Redesigning a minibinder against an IS200-like transposase

The target is a transposase IS200-like domain-containing protein from Bacillota: MDNSYHRHNRRKYSLKVHIVLVTKYRKQLLKGSIADDVKQKIFDIANTRGYEIITMETDHMHFLISYDTTDRVCDIVKIVKQETTYYLWQKYGSFLSKQYWKKRIFWSDEYFACSIGEVSSATIQKYIESQG

The starting binder is: GFTKEQILRALRNTYKKFKRDVKGMNKAEKKAAAGYMYVIASRFKSEYGKEFPEVAEQANEYKDTAIDIFTQ

This is the structural model for those sequences.
């Protein structure tokens, strides 16, 4: 890799957003191989689309992603939901049909997106230090 | 480093502020505040939860509450 984003694009802005996705009806499905596959699929989507995954946690699906100013958060969420749902139904359709009867769904319609930056170790330390 | 008690106090005080603040909020504002509470609690868990299981437990409780709010 001979190209450095930071060296060549000083005026380009990388935006960061926390996204929290929740399974439809809050079913405890993000376990075992499904959790691993969702995580890997989100990384694959990010690589294809040029997003950078900064952090990811699977107890609920929470990830911090860096994206370009030409992208919209709503489109990123739509892409992630659609592609992970399609992928999971292809691989786990028999299991998922027992979980969701009427449609090939996986995620809740509601999600959270917040454009705060990374909540750093220093930020948490400041919260702790400010308690007196 | 910080004691378990210092960490729990900070986490609990953050939650108490969240609970106070949401009383005056509309639905969209409550969702945003709940999402932020989720992110903060998640960071407390990732930072201190292995060393202090009680912090992980408290953070998980607050994350579940936040999800209840932003998925309404």
């Amino acid at each position: 890799m001979d190209n450095s984003y930071h060296r060549h694009n000083r005026r380009k802005y990388s935006l960061k957003v926390h996204i929290v996705l929740v399974t439809k009806y809050r079913k405890q499905l993000l376990k075992g191989s499904i959790a691993d596959d969702v995580k890997q699929k989100i990384f694959d989507i990010a690589n294809t689309r040029g997003y950078e995954i900064i952090t990811m946690e699977t107890d609920h699906m929470h990830f911090l992603i860096s994206y370009d100013t030409t992208d919209r958060v709503c489109d990123i969420v739509k892409i992630v939901k659609q592609e992970t749902t399609y992928y999971l139904w292809q691989k786990y359709g028999s299991f998922l049909s027992k979980q969701y009867w009427k449609k090939r769904i996986f995620w809740s319609d509601e999600y959270f997106a917040c454009s705060i930056g990374e909540v750093s170790s220093a930020t948490i330390q400041k919260y702790i230090e400010s308690q007196g | 480093g910080f004691t378990k008690e210092q960490i729990l106090r900070a986490l609990r005080n953050t939650y108490k502020k969240f609970k106070r603040d949401v009383k005056g909020m509309n639905k969209a504002e409550k969702k945003a505040a709940a999402g932020y509470m989720y992110v903060i609690a998640s960071r407390f868990k990732s930072e201190y939860g292995k060393e202090f299981p009680e912090v992980a437990e408290q953070a998980n409780e607050y994350k579940d509450t936040a999800i209840d709010i932003f998925t309404q």

Every structure and effect described here comes from a computer prediction, and none has been confirmed by experiment.

1. We begin with A10→Y/S42→N/I67→W, made on the starting binder as parent. Binder A10 lies against target I128 and Q131, S42 hydrogen-bonds to target E57, and I67 rests on target V22, R26 and H60. Computed binding goes down, so we keep the parent. Y10 meets target I124 and Y127, N42 hydrogen-bonds to target H62, and W67 trades target R26 for V20. Binder N13 also loses its hold on target Q131. The large rings may be displacing their neighbours, though we cannot single out one change.

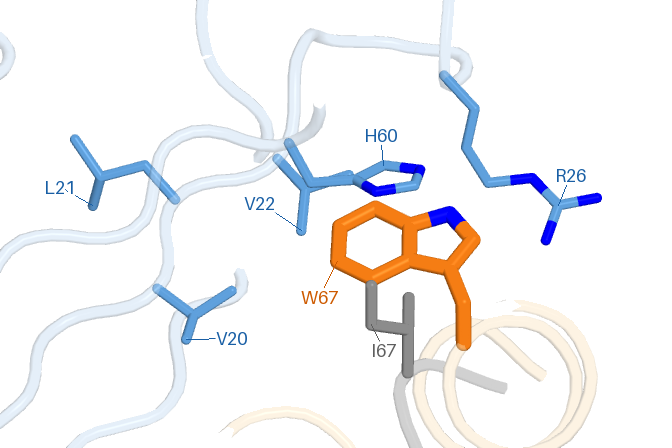
Binder change I67→W, with the old side chain in gray, the new one in orange, and target residues including V20, V22, R26 and H60 in blue. Each close-up shows one of several predicted models, with close polar atoms joined by dashes; the description keeps to bonds found in a majority of the models.

2. Next is A10→Q/V39→Y/I67→G. Besides revisiting A10 and I67, it replaces V39, which sits in the binder's second helix against target H18, I116 and V119. This variant is less likely to bind, by the model. It cannot be placed reliably on the target, so we have no new contacts to read. Crowding at position 39 and the loss of a hydrophobic side chain at 67 are plausible guesses.

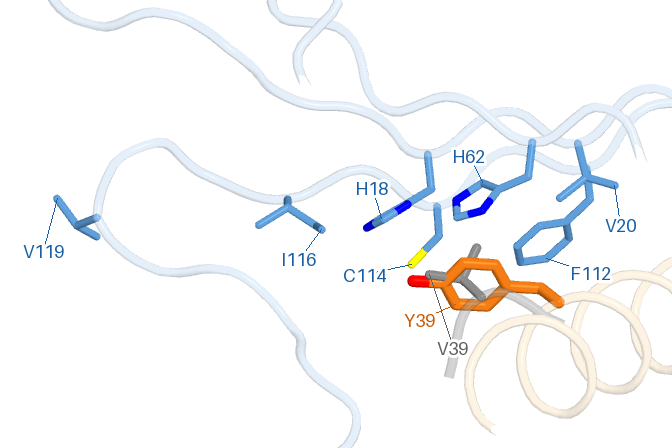
V39→Y with target H18, V20, I116 and V119.

3. In A10→L/E47→I/T71→G, the alanine beside target I128 changes along with E47, which hydrogen-bonds to target S121, and T71, which grazes target V22 and E110. Computed binding stays about level, and the parent stands. L10 adds target Y127, I47 touches S121 without the hydrogen bond, and the G71 backbone bonds to target R26. Small gains and losses may cancel.

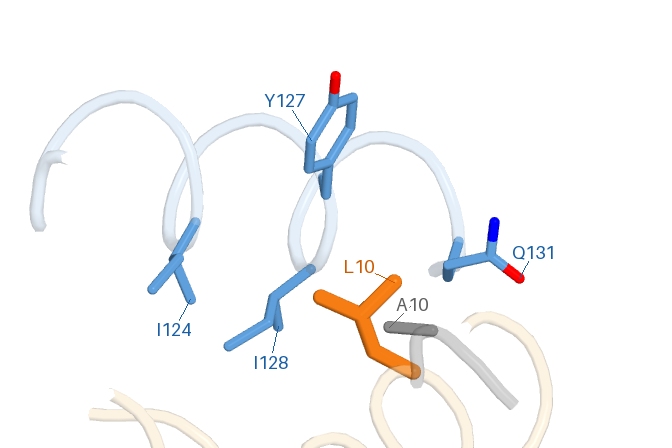
A10→L beside target I124, Y127, I128 and Q131.

4. Now take S42→T/R43→K/Y48→L. Binder S42 bonds to target E57, and Y48 leans on target I124 and I128. R43 forms a salt bridge with target E118, bonds to the V119 backbone and lies along V119 and I124. Predicted stability hardly moves, and nothing is kept. T42 meets target H62, L48 nearly loses contact, and K43 retains the backbone bond and packing without the salt bridge, which suggests that bridge is dispensable.

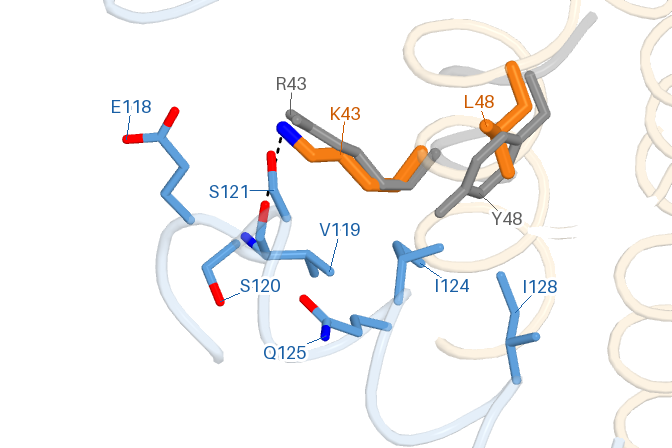
R43→K and Y48→L with target E118, V119, I124 and I128.

5. Y36→I/Y38→Q replaces two tyrosines of the second helix. Y36 touches target I116 and hydrogen-bonds to Y127, while Y38 covers target V20, H60 and H62. The pair is predicted to destabilize the complex and is dropped. I36 settles on target C114, Q38 only brushes H62, and binder I40 loses target V119. Uncovering the valine and histidines is a likely cost, though the two changes are not separated.

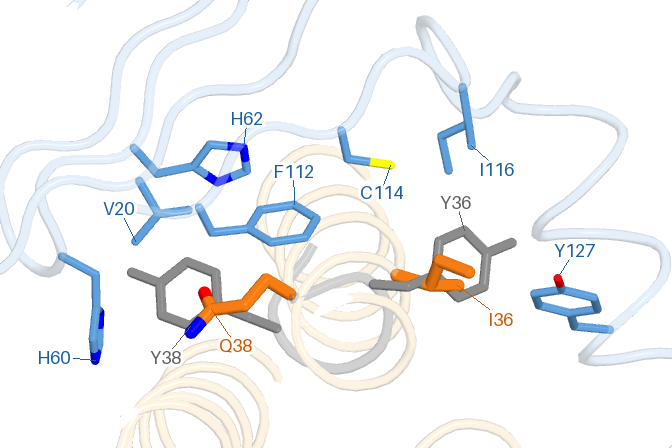
Y38→Q and Y36→I with target V20, H60, H62, C114 and I116.

6. With A10→V/Y38→L/F70→L, we return to A10 and Y38 and add F70, whose ring projects from the third helix onto target V20, V22, Y111 and F112. The result is a predicted loss. V10 adds target Y127, but L38 keeps only H62 and L70 only F112. Binder N13 and K31 also lose their polar partners. Leucine is hydrophobic, yet it probably cannot span the surfaces these rings cover.

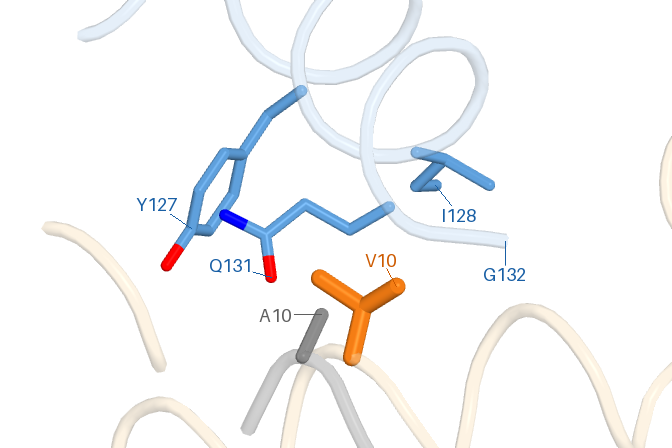
A10→V next to target Y127, I128, Q131 and G132.

7. Consider R9→S/A10→L/T71→S. Binder R9 skims target Q131, A10 contacts I128 and Q131, and T71 has little contact. The variant is about as likely to bind as the parent, by the model, and is set aside. S9 has no steady partner, L10 touches target I128, and S71 reaches target R26. Binder N13 loses its hydrogen bond to target Q131, so that bond seems not to be essential.

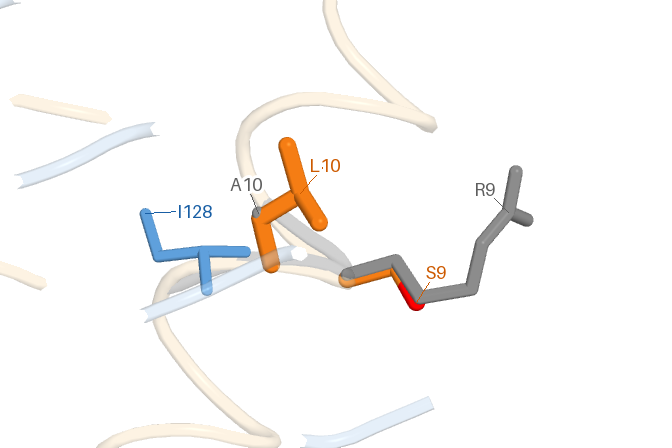
A10→L and R9→S with target I128, the old binder laid onto the new pose.

8. A10→P/K31→S/A32→G alters the same alanine, together with K31, which forms a salt bridge with target E110, and A32, which grazes target F112. We see neither a predicted gain nor a loss. P10 fits against target Y127, I128 and Q131, and binder T14 gains a hydrogen bond to Y127. S31 and G32 make little or no contact. The lost bridge may be worth little, or may be offset by the new contacts.

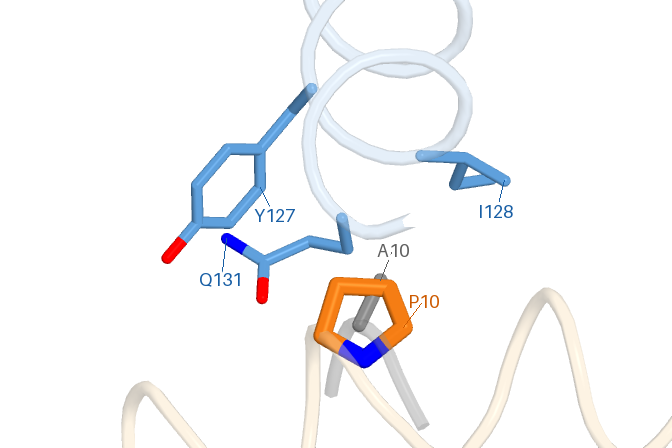
A10→P with target Y127, I128 and Q131.

9. Y36→R/S42→D puts charges where Y36 meets target I116 and Y127 and where S42 bonds to target E57. Computed binding is essentially unchanged. R36 forms a salt bridge with target E118, and D42 hydrogen-bonds to target H62 while lying against E57. The new polar contacts may just repay the lost ones and the cost of placing two acids together.

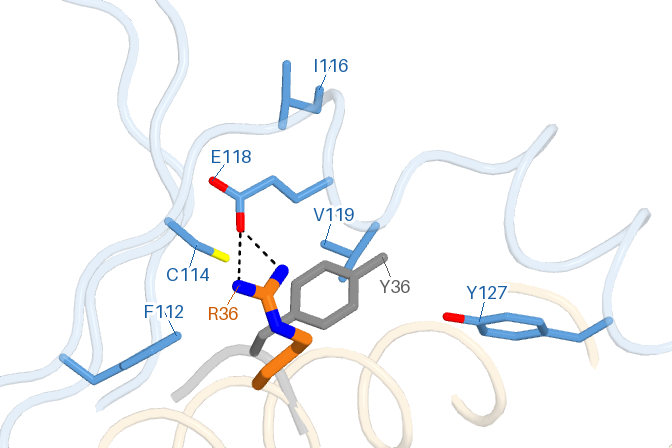
Y36→R among target F112, C114, I116, E118 and Y127.

10. Y36→F/E47→D removes the hydroxyl that bonds to target Y127 and shortens the acid that bonds to target S121. The complex is predicted to be about as stable as before. F36 lies on target F112, C114, E118 and V119, and D47 still bonds to S121, while binder R43 loses its backbone bond. Position 36 appears able to swap a hydrogen bond for packing.

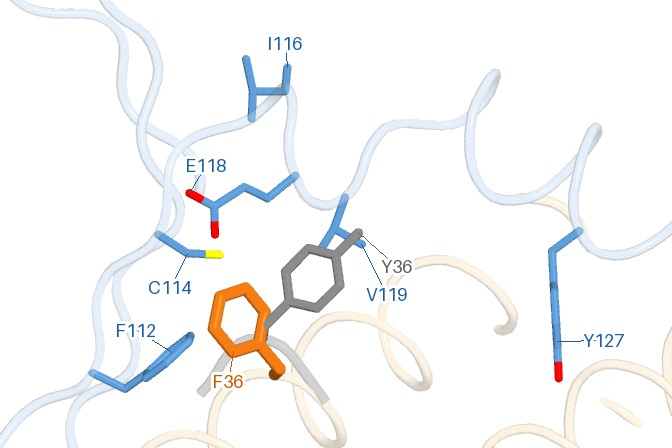
Y36→F with target F112, C114, E118 and V119.

11. R43→H/T71→K replaces the arginine that engages target E118, V119 and I124, plus the loosely placed T71. Computed binding holds steady, so the starting binder is still our parent. H43 hydrogen-bonds to target H18 and touches V119, S120 and I124, while K71 hardly engages. Again, position 43 seems to manage without its salt bridge when its packing survives.

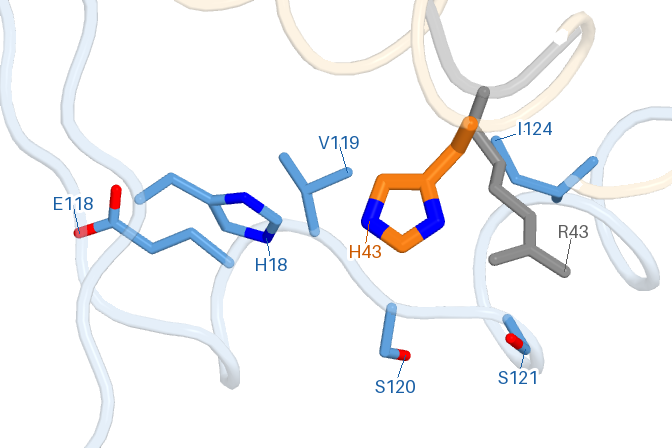
R43→H with target H18, E118, V119, S120 and I124.

12. In A32→R/I67→M, the old alanine only brushes target F112, and the old isoleucine sits on target V22, R26 and H60. These changes are predicted to boost binding, and the variant becomes the parent. M67 has the same neighbours as I67, and R32 merely grazes target F112 and E118. Binder Y36 shifts from target I116 and Y127 to F112 and C114. Flexible methionine may fit its site more comfortably, but the contacts do not clearly explain the gain.

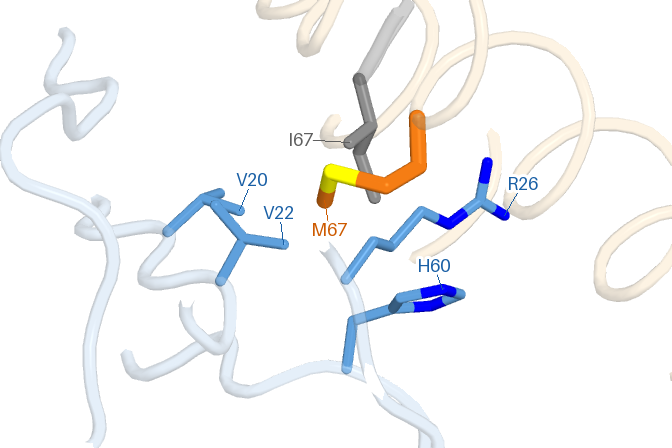
I67→M against target V20, V22, R26 and H60.

13. On this parent comes Y36→E/V39→H/F44→Y. Y36 now contacts target F112, C114 and E118, V39 nestles among target H18, F112, C114 and V119, and F44 faces target I124, Y127 and I128. Computed binding goes down, and the changes are discarded. E36 nearly leaves the surface, H39 keeps only H18, to which it hydrogen-bonds, and Y44 loses Y127. Polar replacements at 36 and 39 probably leave a largely hydrophobic patch poorly covered.

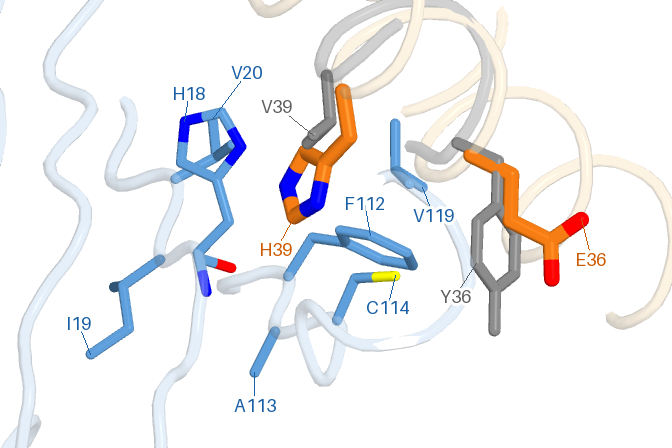
V39→H and Y36→E with target H18, F112, C114 and V119.

14. Y36→L/R43→L places leucines where Y36 meets target F112, C114 and E118 and where R43 lies along target H18, V119 and I124. The variant is more likely to bind, by the model, and both changes carry forward. L36 holds F112 and C114, while L43 keeps the arginine's neighbours and adds target H62 and S120. In the parent, R43 serves only for packing, so leucine may do that job without burying a charge. We cannot divide the credit between the leucines.

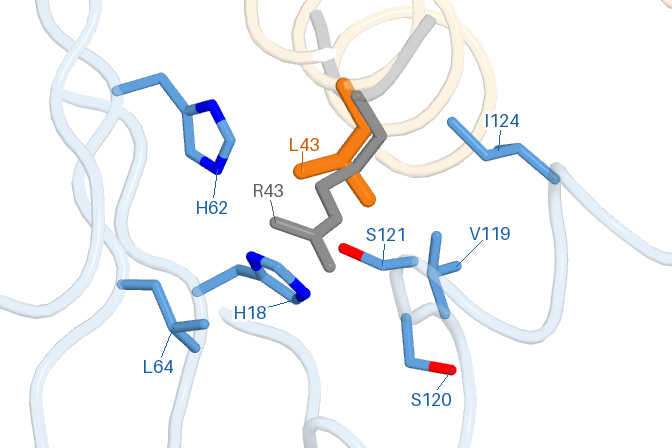
R43→L among target H18, H62, V119, S120 and I124.

15. Next, G35→L/F70→Y. Binder G35 scarcely reaches target F112, and F70 rests on target Y111 and F112. The predicted loss is large, and the parent stays. L35 presses on F112, while Y70 leaves its aromatic partners for target V22 and a hydrogen bond to E110. Binder L36 and V39 both lose target C114. Added bulk at 35 may wedge the helix away, the hydroxyl may pull ring 70 out of place, or both.

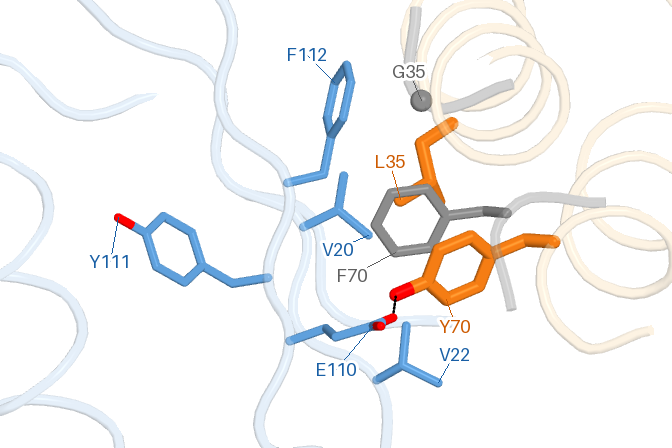
F70→Y and G35→L with target V22, E110, Y111 and F112.

16. S42→A/K45→R/D64→E concerns the polar contacts. In this parent S42 hydrogen-bonds to target H62, K45 forms salt bridges with target E57 and D59, and D64 only just reaches target R26. The combination is predicted to stabilize the complex and gives us a new parent. A42 and R45 make little or no contact, but E64 forms a salt bridge and a backbone hydrogen bond with R26 and also bonds to target H60. Binder K63 picks up target E57. Glutamate's extra reach is an appealing explanation, though it is not tested alone.

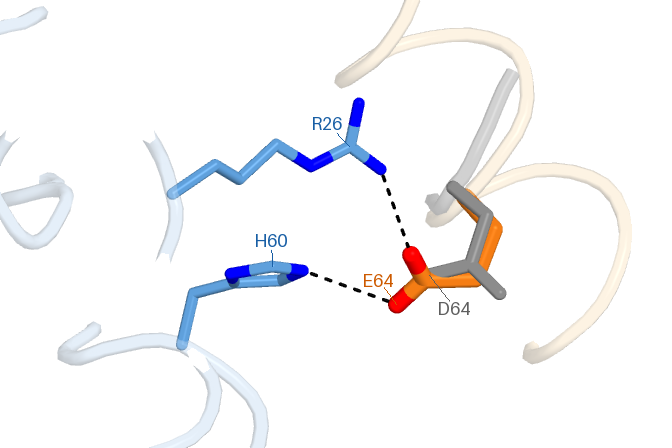
D64→E with target R26 and H60.

17. In T14→V/S46→R/M67→I, T14 and S46 start out grazing target Y127 and E57 respectively, and M67 sits on target V22, R26 and H60. Computed binding is much the same, so the parent is retained. V14 now contacts Y127, R46 forms a salt bridge with E57, and I67 keeps methionine's partners. Extra contacts need not pay, and position 67 seems to accept either side chain here.

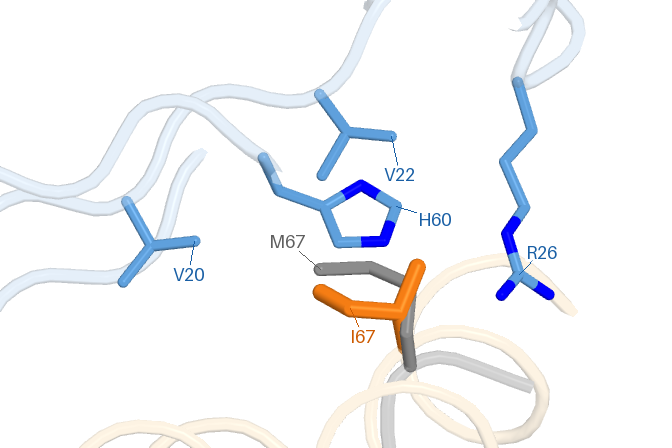
M67→I against target V20, V22, R26 and H60.

18. Now L36→M/L43→D/F70→H. L36 touches target F112 and C114, L43 contacts target H18, V119, S120 and I124, and F70 covers target V22, E110, Y111 and F112. These changes are predicted to diminish binding sharply and are not kept. M36 extends to target E118 and V119, but D43 retains only I124 and H70 only F112. Binder E47 also loses its bond to target S121. The likely cost is making two well-packed positions polar, with an acid placed near target E118.

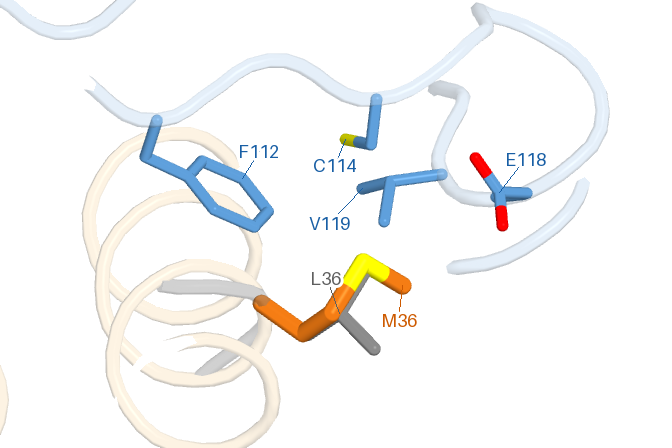
L36→M with target F112, C114, E118 and V119.

The best design overall is variant 16, which carries A32→R/Y36→L/S42→A/R43→L/K45→R/D64→E/I67→M relative to the start. It is far more likely to bind than the starting binder, by the model, and its interface is predicted with confidence.

Its sequence is: GFTKEQILRALRNTYKKFKRDVKGMNKAEKKRAAGLMYVIAALFRSEYGKEFPEVAEQANEYKETAMDIFTQ

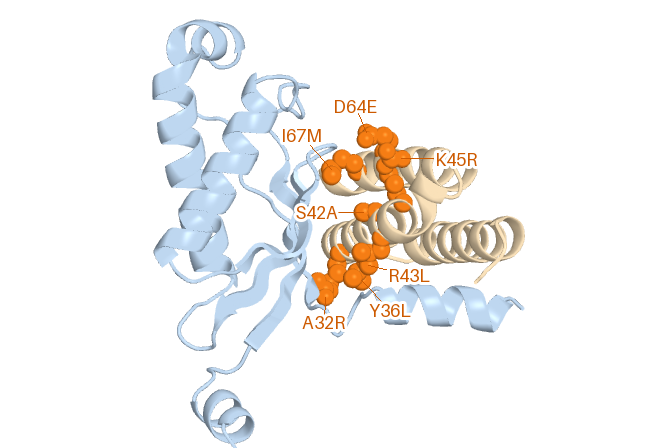
The whole final complex, with the target in pale blue, the binder in pale orange and the side chains that differ from the start as orange spheres.

So what does this target want? The predictions favor a hydrophobic face on the binder's second helix. L36, V39 and L43 together cover target H18, F112, C114, V119 and I124, while the ring of Y38 lies on target V20 and H60. Binder F2, A10, I40, F44 and Y48 meet the target helix bearing I124, Y127 and I128. On the binder's third helix, the predictions favor methionine or isoleucine at 67 and phenylalanine at 70.

Around that core, they favor matching charges: binder E64 and D68 by target R26, and K63 by target E57 and D59. In the final model, binder K31 and R32 also pair with target E110 and E118. Binder positions 10, 36, 42, 47 and 71 each tolerate several side chains.

Variants with predicted losses remove the ring at 38, put larger polar rings at 39, place an acid at 36 or 43, or replace F70. Others put leucine at 35, tyrosine at 10, or tryptophan or glycine at 67. All these changes come in combinations, so each warning is an inference. Taken together, the predictions favor keeping the hydrophobic surfaces covered, even where a new hydrogen bond is on offer.